The starting design is a helical minibinder of 76 residues, modelled against a cytochrome c from Flavobacteriaceae.

Target sequence: MSCNSGKKKDQSNVNSEKITISDSPVQKKVSESFKRGEEVFSNFCVTCHLPSGKGIPGNFPPLAGSDWLTDKRTESLRAIKYGLSGPIVVNGENYNNVMAAQGLSDQEVADVMNYISNSWGNTSKKEVTVEDVKALSK

Starting design: GKAREYLRKFAAFLRKLEEFADLAREFAELLGGISAEEYADLLERRASSRNPFSKAFRPLFEQHFRLYERLKKALA

Modelled complex:
């Protein structure tokens, strides 16, 4: 339960309560990817999709509760990596704006998708990996 | 550069818009409830990011063009 922000470089002498190692690597990986994805979202996505993920009606589609994200997961990844233009329908509403590619690395694309897919009540059955993103074609 | 300057000027415009109650209300209504000051904070974060500009901002600017023109008139 000890919460010490130790700046002391205890080289060979480590206090066990300062160790953050977890034996549940799957949960830790998803949590870390989610946290990195939140930062990506805040830097590159939030100005259009807003902190609530609700977007701006008529211009930028919602991510919160989006049927497009649920039903078109690969297309969502492709949109993040390469951009998206042309008409789409999200939750029954038409959108026809350009979402330009944001210059994200494959890791950042995976991370932000993991954040989006598990925010605002969204849930995802599968973690997105960097390999999933590398395999995308235009 | 030019993209950072644009976002910071847009944020400054929104902070000034808050001084005019009817413009501030109209902005919040158009964006589904987020205030101009809150949105200005988001724009400043984007301006400080690695990639401050996206072509997607063009539709956002066009959506609020009328409020921008009204604020410019009010400040003249």
């Amino acid at each position: 339960m000890s919460c010490n922000s130790g700046k002391k470089k205890d080289q060979s002498n480590v206090n066990s309560e300062k160790i953050t190692i977890s034996d549940s690597p799957v949960q830790k990986k998803v949590s870390e990817s989610f946290k990195r994805g939140e930062e990506v979202f805040s830097n590159f996505c939030v100005t259009c999709h807003l902190p609530s993920g609700k977007g701006i009606p008529g211009n930028f589609p919602p991510l919160a509760g989006s049927d497009w994200l649920t039903d078109k997961r690969t297309e969502s990844l492709r949109a993040i990596k390469y951009g998206l233009s042309g008409p789409i329908v999200v939750n029954g509403e038409n959108y026809n704006n350009v979402m330009a590619a944001q210059g994200l690395s494959d890791q950042e694309v995976a991370d932000v998708m993991n954040y989006i897919s598990n925010s605002w009540g969204n849930t995802s059955k599968k973690e997105v990996t960097v390999e999933d993103v590398k395999a995308l074609s235009k | 550069g030019k993209a950072r300057e644009y976002l910071r000027k847009f944020a400054a415009f929104l902070r000034k818009l808050e001084e005019f109650a009817d413009l501030a209300r109209e902005f919040a209504e158009l964006l589904g409830g987020i205030s101009a000051e809150e949105y200005a904070d988001l724009l400043e974060r984007r301006a400080s990011s690695r990639n401050p500009f996206s072509k997607a901002f063009r539709p956002l600017f066009e959506q609020h063009f009328r409020l921008y023109e009204r604020l410019k008139k009010a400040l003249a």

The binder's third helix, bearing Y39, L42, L43, R45 and R46, lies along the target's helical stretch from E39 to T47. In the following loop, binder R50 and N51 rest on target F44 and reach toward Q102 and G103. Binder L31, I34 and the fourth helix cover target loops around L50, I56 and F60. All structures and binding effects described here are computed, and none has been measured.

Trial 1 makes the mutation Y39H, and the modelled interaction gets far weaker. The tyrosine hydrogen-bonds to the backbone of target T47 and packs against T47 and L50, whereas the histidine variant cannot be placed reliably. The shorter, more polar ring probably cannot supply the same reach and hydrophobic cover.

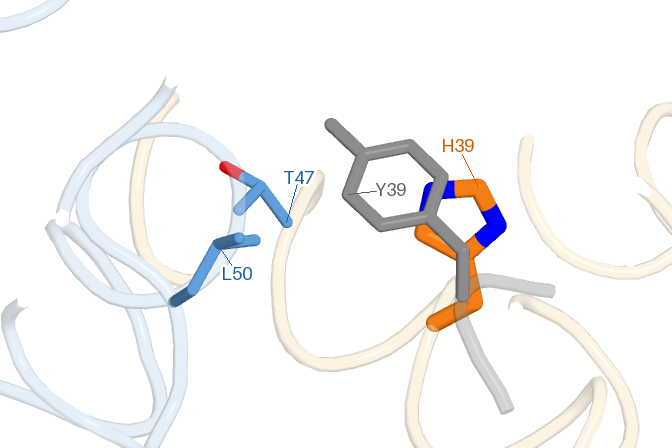
Y39H overlaid on the earlier pose near target T47 and L50, with the old side chain gray, the new one orange and target residues blue, as in all close-ups. The close-ups each come from a single predicted structure, whose polar contacts are dashed; some don't hold up in repeat predictions, and the text doesn't count them.

Trial 2 pairs K55F with Q63K in the fourth helix. The calculation favors the pair, which becomes the incumbent, the best design so far. Binder K63 keeps the glutamine's hydrogen bond to target N59 and adds one to the backbone of target P57. K55 only grazes target A100, F55 finds no consistent partner, and binder P59 loses its contact with target N97. Lysine's longer reach is a plausible source of the gain, but neither mutation is tested alone.

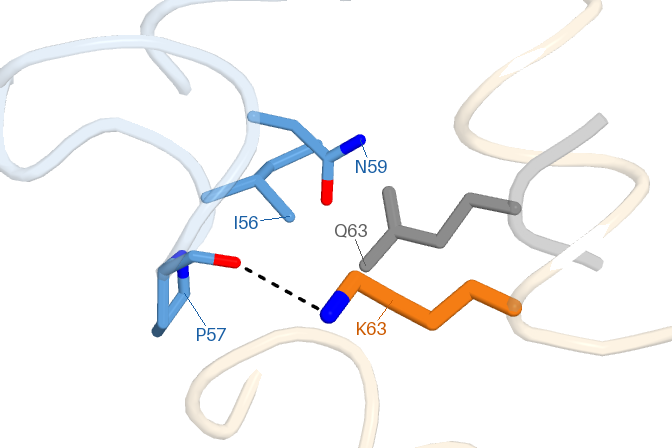
Q63K beside target I56, P57 and N59.

In trial 3, L42E is strongly disfavored by the calculation. The leucine sits against target V46 and P51, and with glutamate the model finds no trustworthy binding arrangement. Burying a charge against these nonpolar side chains is likely to be costly.

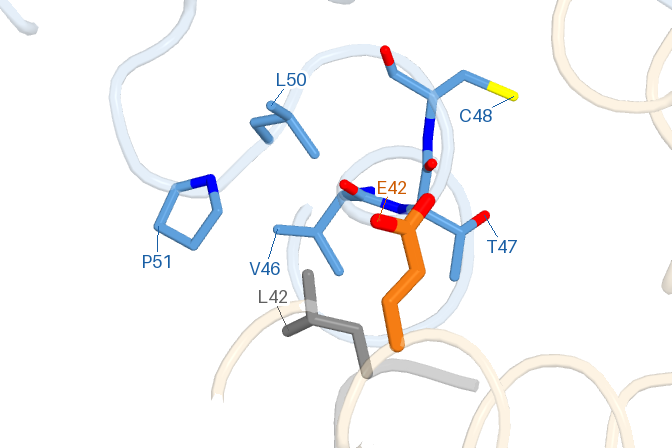
L42E overlaid on the earlier pose, with target V46, T47 and P51.

Trial 4 introduces R45Y and R46Y together, and the modelled interaction weakens sharply. Binder R45 forms a salt bridge with target E39, lies against S42 and hydrogen-bonds to N43. Binder R46 packs on target F44 and hydrogen-bonds to its backbone and to Q102. The variant's placement is uncertain, perhaps because rigid, neutral tyrosines cannot reproduce this network, though the loss cannot be divided between them.

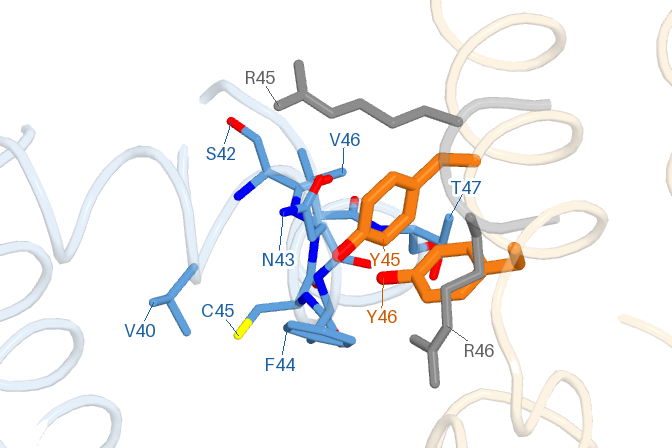
R45Y and R46Y overlaid on the earlier pose, along target S42 to T47.

Trial 5 combines the loop mutations S49D and N51I, which the calculation disfavors heavily. In the incumbent, S49 just brushes target N43 and F44, while N51 packs on F44 and hydrogen-bonds to the backbone of Q102. The variant has no dependable pose. Isoleucine's side chain cannot make that bond and aspartate puts a charge near an aromatic ring, so either could be responsible.

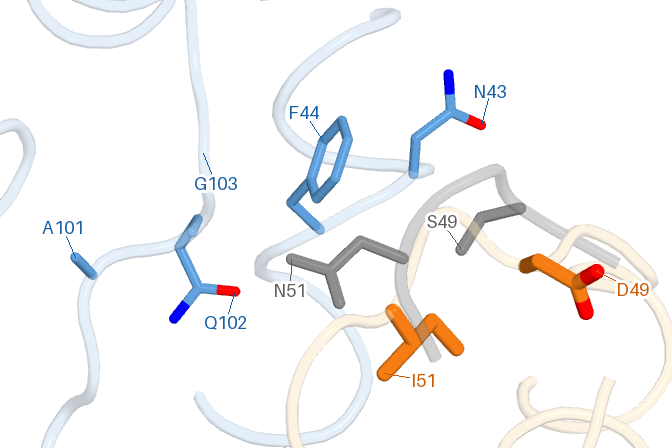
S49D and N51I near target N43, F44 and Q102.

With F57L in trial 6, the modelled interaction is essentially unchanged, and the incumbent stays. Binder F57 has no consistent target contact in the incumbent's model. The leucine packs against target T47 and C48, and binder S49 settles against target F44. These added contacts bring no clear benefit.

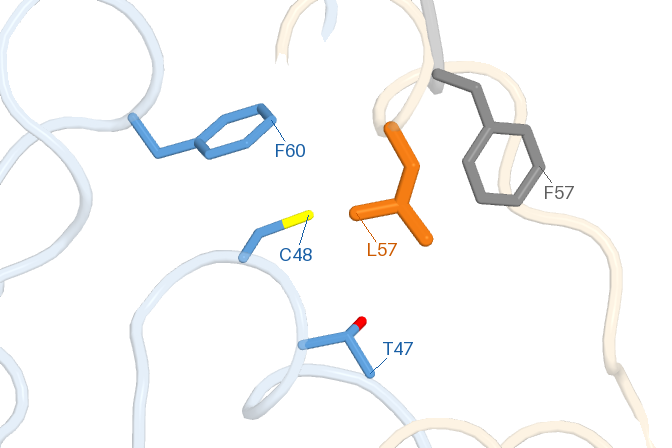
F57L with target T47, C48 and F60.

Trial 7 tests N51Q, and the modelled interaction gets weaker. Glutamine merely skims target Q102, giving up the asparagine's backbone hydrogen bond and its packing on F44. Elsewhere, binder R45 loses its salt bridge and binder L60 leaves target F60, although binder F57 gains contact with target C48. Since the amide is retained, side-chain length seems to matter here.

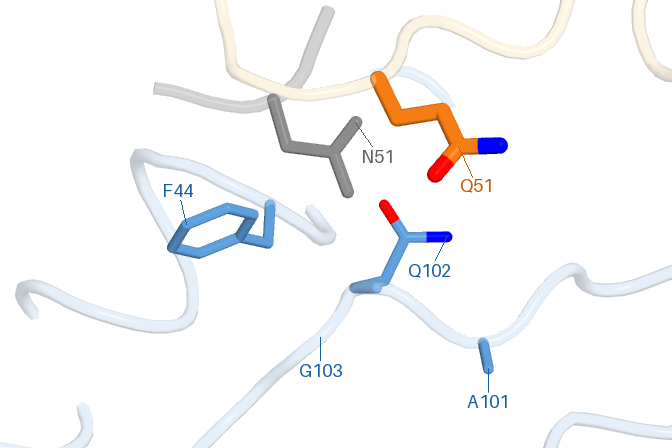
N51Q with target F44, Q102 and G103.

R46H, in trial 8, is disfavored by a wide margin. The model no longer docks the binder with any certainty. Histidine is short and mostly neutral, so it probably cannot lie along target F44 while bonding to both that residue's backbone and Q102, as arginine does.

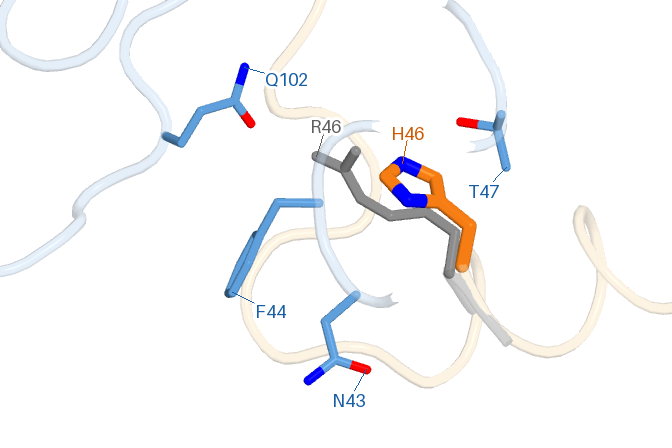
R46H among target N43, F44, T47 and Q102.

Trial 9 makes R45W and R46K, and the modelled interaction is much weaker. No reliable pose emerges. Tryptophan cannot form the salt bridge to target E39, and lysine keeps a positive charge but lacks the flat, branched group that suits target F44 and Q102. Either change could account for the result.

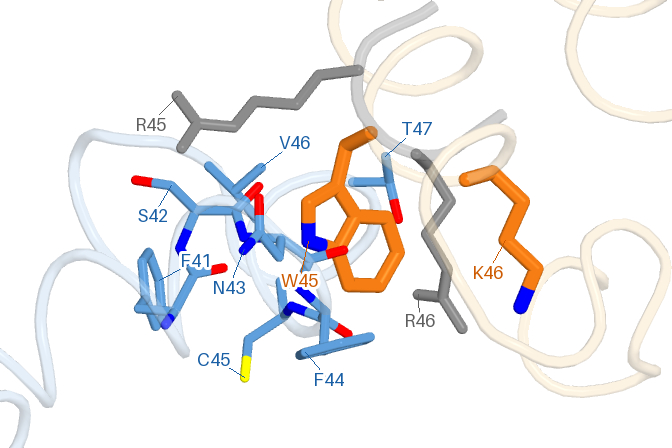
R45W and R46K overlaid on the earlier pose, along target F41 to T47.

For trial 10 the mutation is R50M, and the calculation goes strongly against it. Binder R50 lies on target F44, hydrogen-bonds to the backbone of G103 and forms a salt bridge with E108. The variant's position on the target is poorly defined. Methionine offers a long nonpolar chain, which suggests that packing cannot make up for the charged tip.

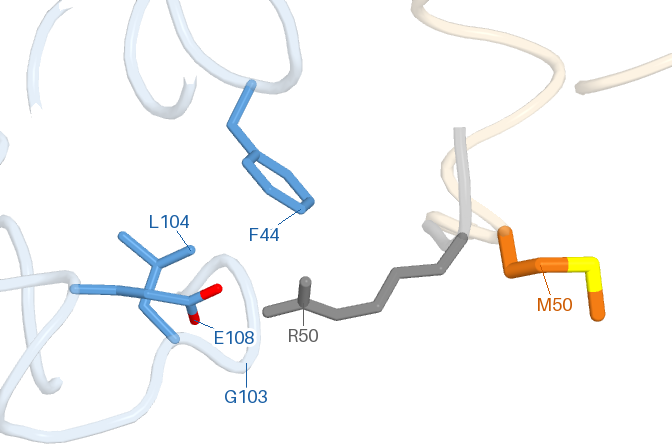
R50M with target F44, G103, L104 and E108.

Trial 11 tries S49T. The modelled interaction gets stronger, and the incumbent now carries this mutation along with K55F and Q63K. Where serine makes only glancing contact with target N43 and F44, threonine packs against both. Its extra methyl group appears to fill a small gap while the hydroxyl is preserved.

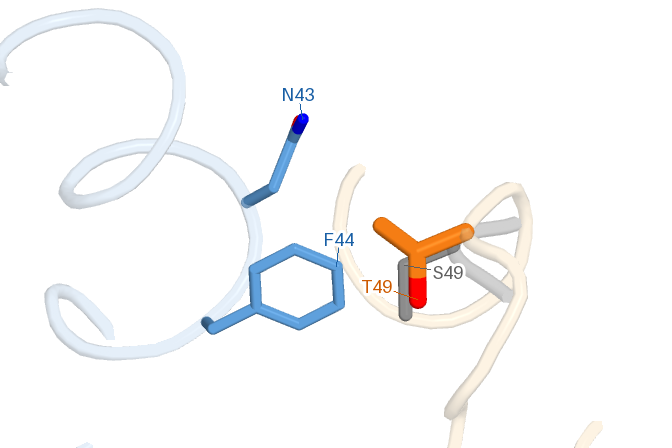
S49T beside target N43 and F44.

In trial 12, R50S leaves the modelled interaction far weaker. Serine hardly reaches target F44, and the arginine's bonds to G103 and E108 disappear. Taken with the methionine result, this implies that the position needs both length and a charged hydrogen-bond donor.

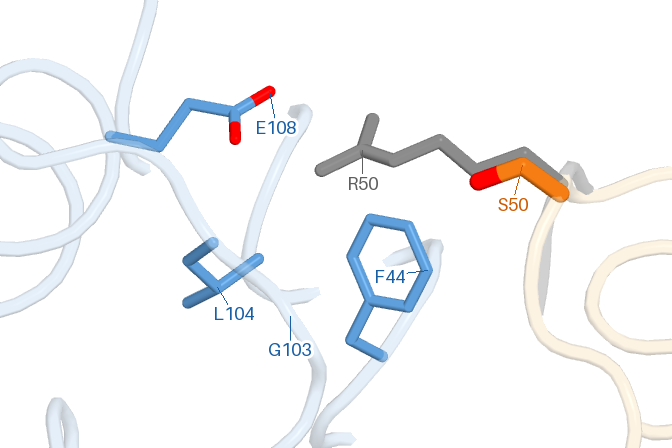
R50S with target F44, G103, L104 and E108.

Trial 13 joins L42Y to R45S, a combination the calculation strongly disfavors. The variant gives no credible docking. Tyrosine may crowd the leucine's place against target V46 and P51, and serine cannot pair with target E39 as arginine does, but the two effects are not separated.

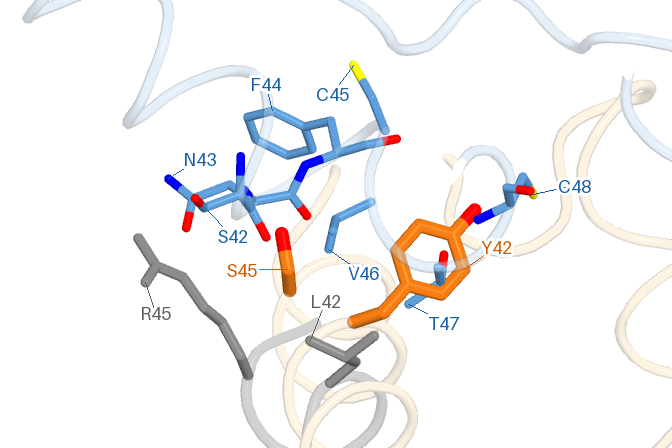
L42Y and R45S overlaid on the earlier pose, along target S42 to C48.

L43S follows in trial 14, and the modelled interaction becomes much weaker, with the binder's placement left in doubt. The contacts do not explain this, since the incumbent's L43 only lightly touches target T47. The leucine may instead support the binder's own fold, which a small polar residue would do poorly.

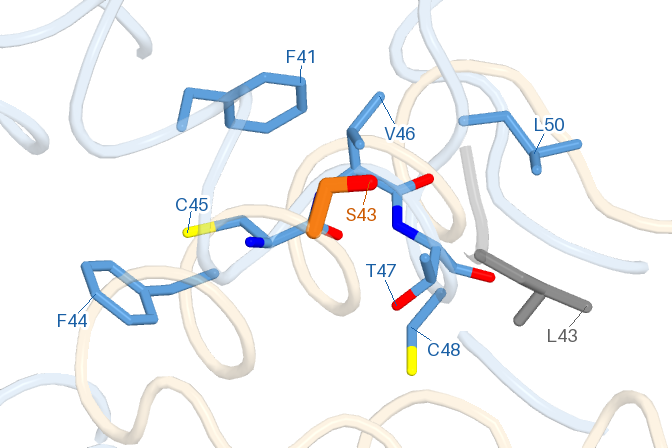
L43S overlaid on the earlier pose, near target F44, T47 and L50.

Trial 15 makes L42V, which is neither favored nor disfavored, so it is not carried forward. Valine keeps the contact with target V46 and trades P51 for T47. Binder R46 also gains contact with target T47, while binder F57 loses it. A smaller aliphatic side chain seems to be tolerated here, unlike glutamate.

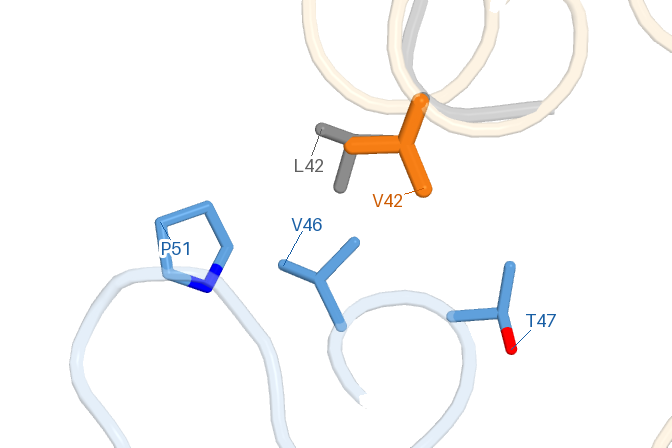
L42V with target V46, T47 and P51.

Trial 16 places L31M in the second helix. The calculation strongly favors it, making this the new incumbent. Leucine and methionine both pack on target I56, so the contacts alone do not account for the gain. The flexible, unbranched methionine may fit that surface more closely.

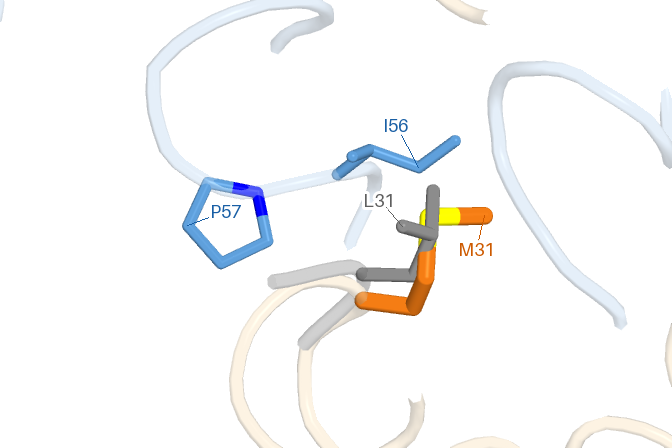
L31M beside target I56 and P57.

The best design overall carries L31M, S49T, K55F and Q63K. Its predicted binding is far better than the start's, and its interface is modelled with confidence. In this model, binder F55 rests on target V98, binder A56, P59 and L60 gather around target F60, and binder K63 also touches target I56.

Final design: GKAREYLRKFAAFLRKLEEFADLAREFAELMGGISAEEYADLLERRASTRNPFSFAFRPLFEKHFRLYERLKKALA

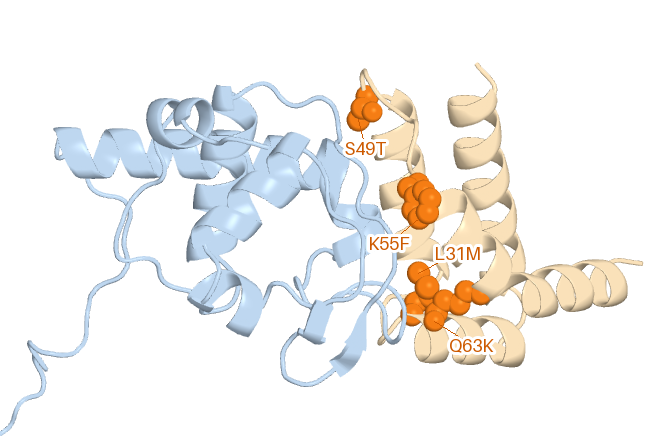
The whole final complex, with the target pale blue, the binder pale orange and side chains that differ from the start as orange spheres.

The predictions favor a binder that surrounds target F44 and bonds to the polar groups nearby. That means arginine at binder positions 46 and 50, reaching target Q102, G103 and E108, with asparagine at 51 and threonine at 49. Binder R45 is worth keeping for its salt bridge to target E39, though it is only ever changed alongside another residue. Against target V46, T47, L50 and P51, the predictions favor tyrosine at binder position 39 and leucine or valine at 42, with leucine retained at 43. At the target loop from I56 to N59, they favor methionine at binder position 31 and lysine at 63, the latter tested only with F55. The changes to avoid are replacing the interface arginines, lengthening N51, putting a charge at 42, and swapping Y39 or L43 for smaller polar residues.